The binder covered a surface built mostly from loops, with a few helical residues alongside, on the bacterial 16S rRNA (guanine(966)-N(2))-methyltransferase RsmD.

Target sequence: MRIIGGRAGGRRLAAPPGRGTRPTQERVREALFNILAPRLPGARVADLYAGTGALGLEAWSRGAASVWLVEPDRRARQVLRRNLAALGPDQPPATVWEGTAESALRRWLAAGERFDLVLADPPWQLGLSAAVRGELHRVLAPGGLVVLERPAGGDFGQLAGLELERVRRYGGTELVFYVPARGERGQEG

The starting design was a 67-residue minibinder with two helices joined by a loop.

Starting sequence: SERDREEFNREFERAAEALERDFMRRKGLKRPGEATPAQHAEFVREYYGMKHRMLGEFEERQRRKRQ

Backbone model:
Amino acid sequence: MRIIGGRAGGRRLAAPPGRGTRPTQERVREALFNILAPRLPGARVADLYAGTGALGLEAWSRGAASVWLVEPDRRARQVLRRNLAALGPDQPPATVWEGTAESALRRWLAAGERFDLVLADPPWQLGLSAAVRGELHRVLAPGGLVVLERPAGGDFGQLAGLELERVRRYGGTELVFYVPARGERGQEG
Amino acid sequence: SERDREEFNREFERAAEALERDFMRRKGLKRPGEATPAQHAEFVREYYGMKHRMLGEFEERQRRKRQ
């Protein structure tokens, strides 16, 4: 696996065992980041299910100002930190959060953190917890975007405070794009 | 090795899919989104329990190959 584009394009990333994702991820990541291109310069990014860091590090490589990388599994985190270290002195301004997505959300809410882009590629069998579905909108900046990767035809449930903008299907994978619901801008009727 | 890692990943994928199907059957769920927060937490524990067991077995196999 590798970073595809941007300042670190071509750099190899180690992959932990047990992240059972299809080999077509590189093509899907390329398509995703072509769509995201106008949003990435200067963006604050959260990668809620970081794994190897493939999504979050790609965002950084393509111009994100900072990345939070959430990974609760110690073995996966060791690989993630190895991938960060391999970037050398060009290492991103990245925060590795050792807790769950739920604990990261609590931390960010308490701190008033807001993100321009949230990337969510959970293990497909786990999906999104009720806490994540209910609170994710609260850490999204005005004009922000959530991207969810899920199996085609899948359903990870409704996301409170967010509305579906777009779905893109690539074989057995869907990329689902959410924006803040209109009511979240505080407008009256 | 890279080949061994790829074989493990396929094995783990199959096991995770089987675990999800079995969990849904045991709980009478038609869709994953129907799980209560408590049921979801229970499945998360089962998932990581299986993952850690399978990784331990994989690491042991890799250690023996290096001997």

All structures and binding outcomes here were predicted computationally, and none was measured in an experiment. Each variant carried one change to the parent sequence, meaning the best design up to that point.

## Variant F12E

The F12E mutant was predicted to bind less avidly than the parent sequence. The change put a carboxylate in place of an aromatic ring in helix 1. Neither design could be placed reliably on the target, so contacts could not explain the loss. F12 was retained.

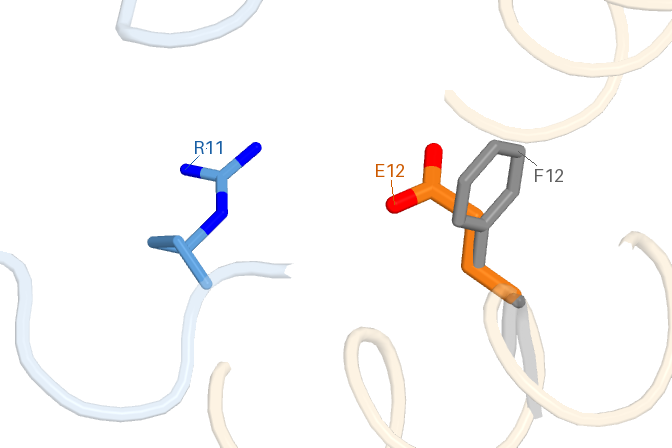
F12E near target R11, with the old binder laid onto the new pose, the old side chain in gray, the new one in orange and the target residue in blue. These views use one predicted model apiece and draw its polar contacts as dashes; the discussion ignores those that don't recur across predictions.

## Variant E13T

E13T left the modelled stability of the complex about unchanged. With either glutamate or the smaller, neutral threonine at this helix 1 position, the binder's placement remained uncertain and no contacts could be assigned. The change was not carried forward.

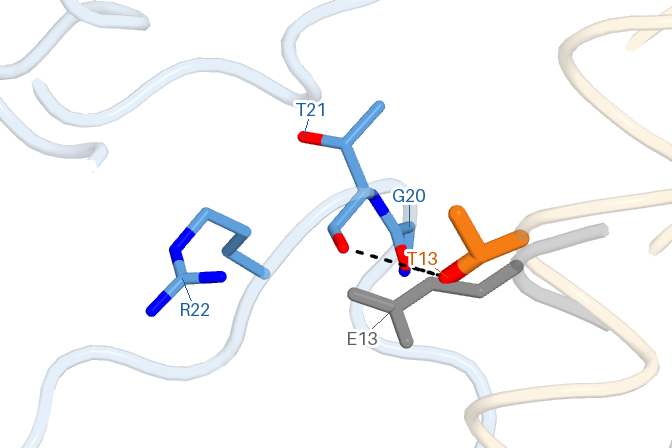
E13T, shown with target G20, T21 and R22.

## Variant E17N

There was reason to expect that E17N made binding stronger. The binder now took up a well-defined position, in which N17 on helix 1 formed a hydrogen bond with target Q125. Two amides pair readily, but the benefit may have come from removing a negative charge rather than from the bond itself. E17N entered the parent sequence.

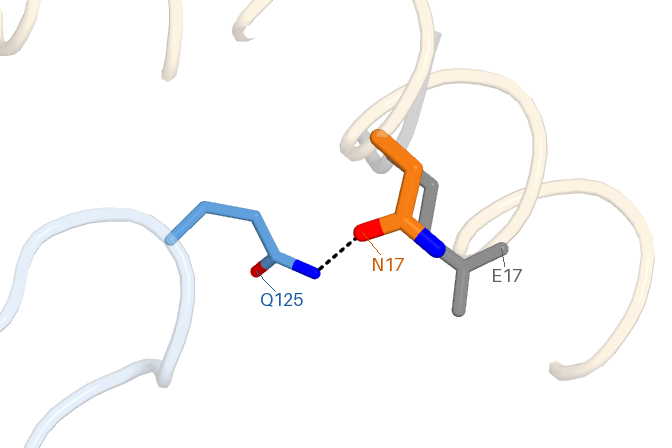
E17N beside target Q125.

## Variant E59Q

Once E59Q was made, the binder was predicted to grip the target more loosely. E59, on helix 2, had formed a salt bridge with target R75, whereas the similarly sized but neutral glutamine only grazed it. Binder R5 also lost its packing against target P17. The missing charge pair was the likely cause, and E59 was kept.

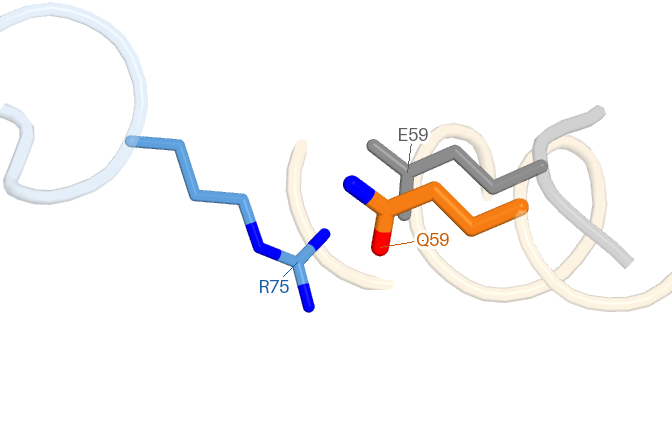
E59Q beside target R75.

## Variant Y47L

The predicted binding of Y47L was judged far worse than that of the parent sequence. Y47, on helix 2, had rested against target P123 and L126, and with leucine the binder no longer had a dependable placement. Hydrophobicity alone was apparently insufficient, perhaps because a branched side chain could not reproduce the flat face of a ring. Y47 stayed.

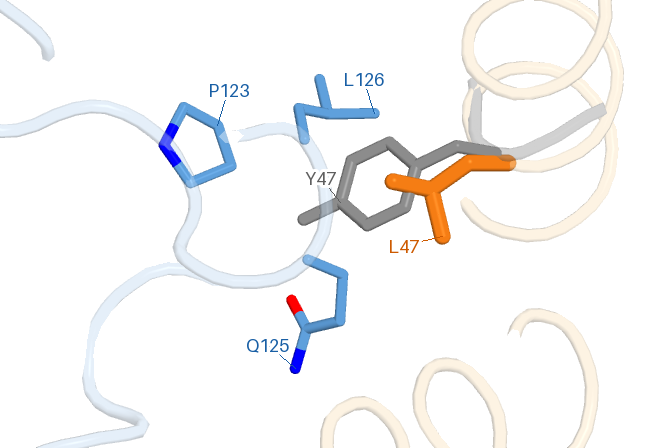
Y47L laid onto the earlier design's pose, with target P123, Q125 and L126.

## Variant G56D

The G56D mutant was expected to bind more avidly than the parent sequence. Glycine at this helix 2 position had scarcely reached target R75, while aspartate formed a salt bridge with it. A second carboxylate near this arginine seemed to outweigh the loss of a hydrogen bond from binder H40 to the backbone of target L126. G56D was carried forward.

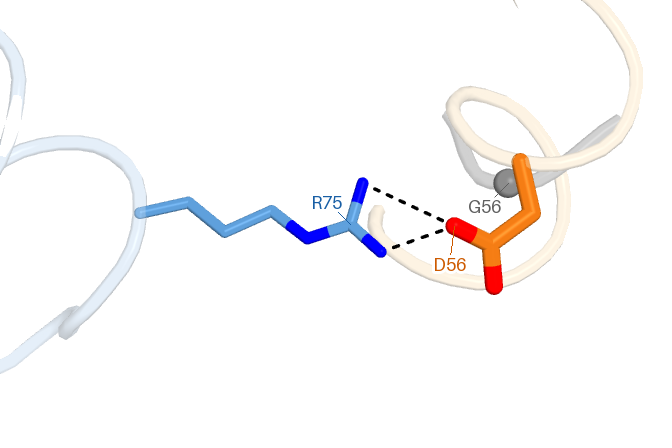
G56D, shown with target R75.

## Variant Y47R

Y47R greatly destabilized the modelled complex. In the parent sequence the tyrosine lay against target P123, Q125 and L126, but the arginine variant could not be positioned with any certainty. A flexible, charged side chain was probably a poor match for this largely nonpolar patch. The change was discarded.

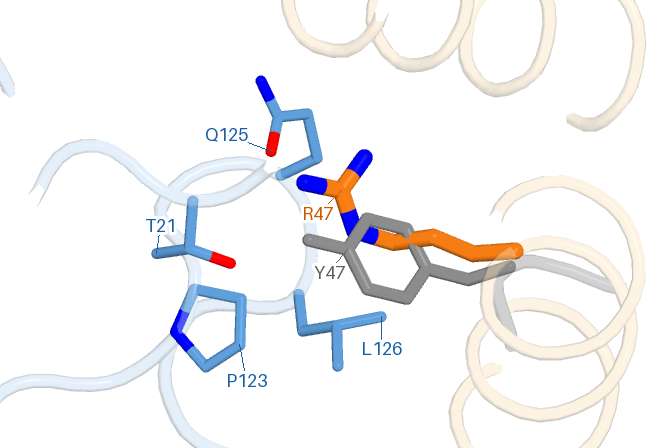
Y47R laid onto the earlier design's pose, with target T21, P123, Q125 and L126.

## Variant D56Q

D56Q was expected to weaken binding. The salt bridge to target R75 disappeared, and glutamine found no lasting partner on the target. Binder H40 regained its hydrogen bond to the backbone of target L126, and binder K51 paired with target D73, but these gains did not appear to compensate. The result pointed to the charge at position 56 as the useful feature, and D56 was retained.

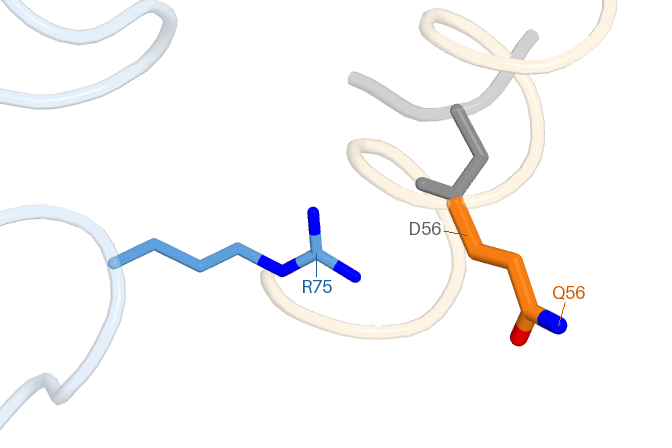
D56Q near target R75.

## Variant L55P

With L55P in place, the binder's computed grip on the target was far looser. L55 had packed against target R75, and the variant had no reliable binding position. Proline lacks the backbone amide hydrogen that a helix needs, so it may have distorted helix 2 next to D56 and E59 as well as removing the leucine contact. L55 was kept.

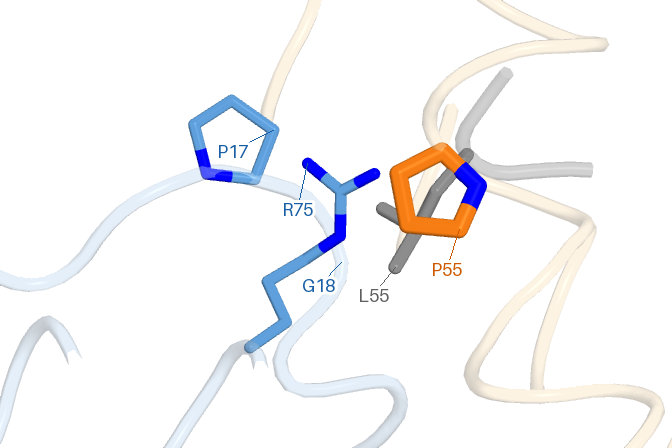
L55P, shown with target P17, G18 and R75.

## Variant G33P

Compared with the parent sequence, G33P was judged better in predicted binding. G33, in the binder's loop, had only brushed target R133. P33 made a backbone hydrogen bond to R133 and nestled against target D155, F156 and G157. The ring added packing surface and may also have stiffened the loop in a suitable shape. G33P joined the parent sequence.

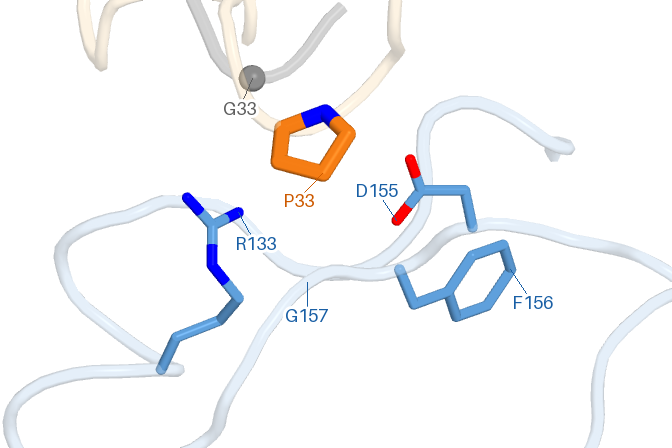
G33P among target R133, D155, F156 and G157.

## Variant N17K

The N17K mutant was predicted to bind about as avidly as the parent sequence. The hydrogen bond to target Q125 gave way to a glancing contact, at no evident cost. This suggested that the earlier gain at position 17 owed more to removing glutamate than to any particular bond made by asparagine. N17 remained.

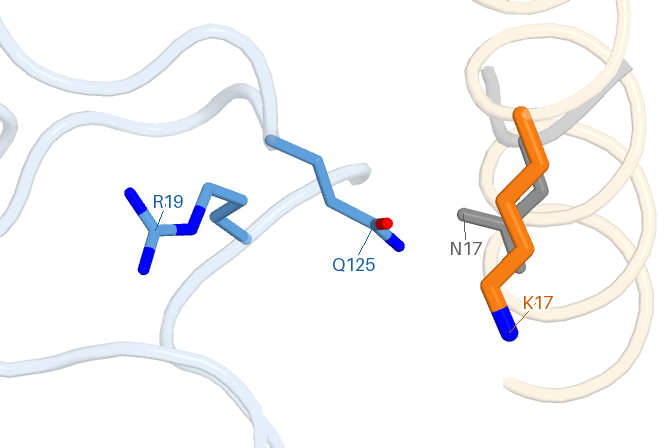
N17K near target R19 and Q125.

## Variant F43W

F43W made little difference to the computed stability of the complex. Phenylalanine and tryptophan at this helix 2 position both lay against target W124 and L126. The site seemed to have room for the larger ring but offered it no new partner. The change was not adopted.

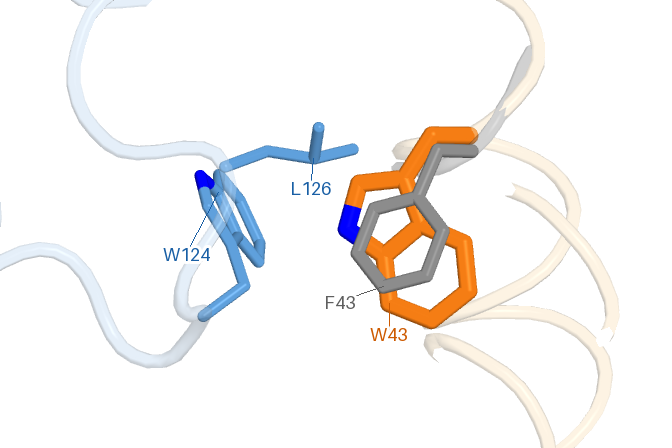
F43W beside target W124 and L126.

## Variant H40L

Weaker binding was expected from H40L. H40, on helix 2, had contacted target W124 and S129 and formed a hydrogen bond with the backbone of target G127. Leucine, whose side chain cannot form hydrogen bonds, kept only the S129 contact. A polar ring probably suited the exposed backbone of this target loop better, and H40 was retained.

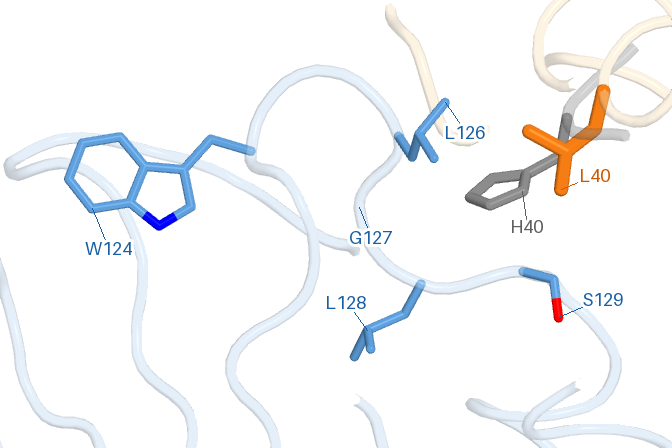
H40L alongside target W124, L126, G127, L128 and S129.

## Variant Y47H

After Y47H, the binder was predicted to hold the target about as tightly as before. Tyrosine had packed against target P123 and W124 in the parent sequence, and histidine kept the W124 contact. Set beside the leucine and arginine results, this implied that a flat aromatic ring mattered more than tyrosine specifically. Y47 stayed in place.

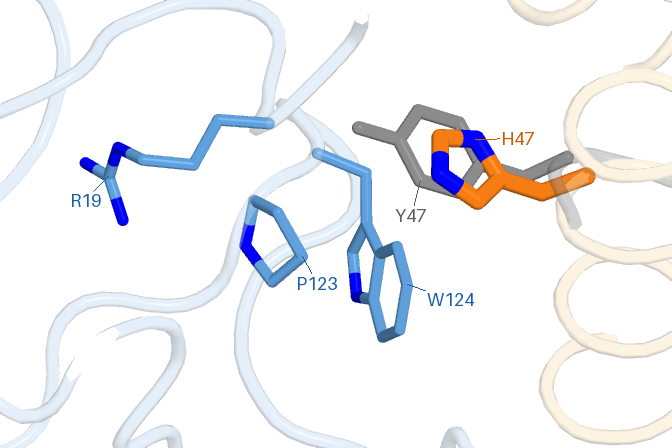
Y47H, shown with target R19, P123 and W124.

## Variant P37L

The modelled binding of P37L was rated better than that of the parent sequence. Near the start of helix 2, proline had touched target A130, whereas leucine lay against target A131. The longer nonpolar side chain may have fitted this surface more closely, although so small a shift in contacts did not fully explain the gain. P37L was carried forward.

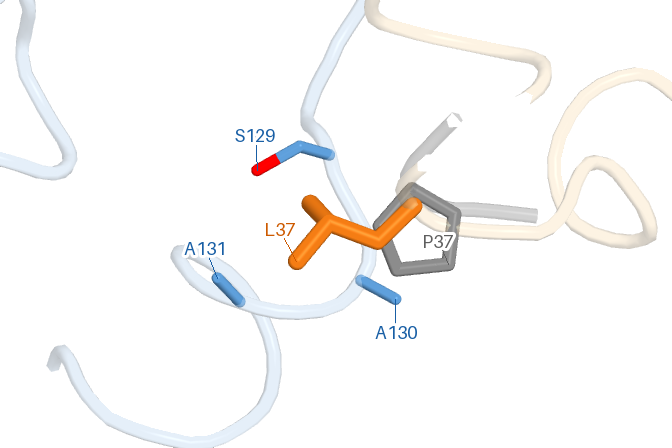
P37L near target S129, A130 and A131.

## Variant R31N

The R31N mutant was expected to bind less avidly than the parent sequence. R31, in the binder's loop, had formed a salt bridge with target D155, while asparagine made no persistent contact with the target. It presumably lacked both the reach and the charge to engage that carboxylate. R31 was kept.

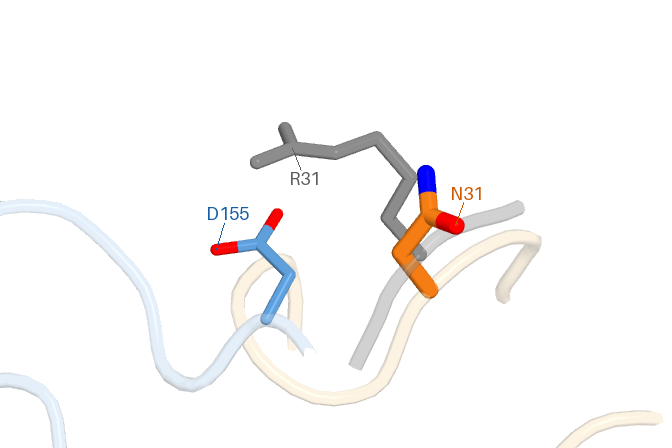
R31N beside target D155.

## The final design and the target's preferences

The best design overall carried E17N/G33P/P37L/G56D. Its predicted binding was far better than that of the starting design, and its interface was modelled with confidence.

Final sequence: SERDREEFNREFERAANALERDFMRRKGLKRPPEATLAQHAEFVREYYGMKHRMLDEFEERQRRKRQ

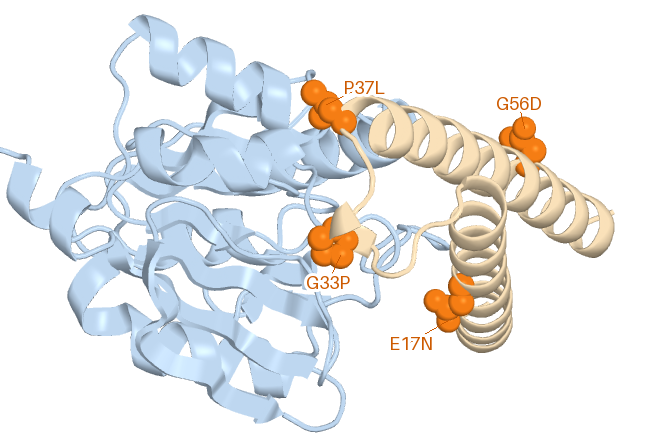
The whole final complex, with the target in pale blue, the binder in pale orange and the side chains that differ from the start as orange spheres.

Helix 1 of the binder ran along two target loops. Binder R5 and N9 formed hydrogen bonds with the backbone of target A15 and G18, respectively, and binder E13, A16, N17 and E20 gathered around target Q125. Target P17 was covered by binder R5 and F8, together with L55 and F58 from helix 2. Elsewhere on helix 2, F43, V44, Y47 and Y48 surrounded target L126, and H52 linked target D73 and R75. Many of these binder positions were never varied, so their importance was inferred from the structure alone.

Against the target loop from P123 to S129, the predictions favored aromatic rings at binder positions 43 and 47 and a hydrogen-bonding histidine at 40. Around target R75, they favored acidic side chains at binder positions 56 and 59, with leucine at 55. In and near the binder's loop, they favored arginine at 31 opposite target D155, proline at 33 against target R133 and D155 to G157, and leucine at 37 beside target A131. Binder position 17 accepted asparagine or lysine in preference to glutamate.

The changes to avoid, on these predictions, were above all leucine or arginine at 47 and proline within the helix at 55. Neutralizing the salt bridges at 31, 56 or 59, placing leucine at 40 and introducing glutamate at 12 were also disfavored.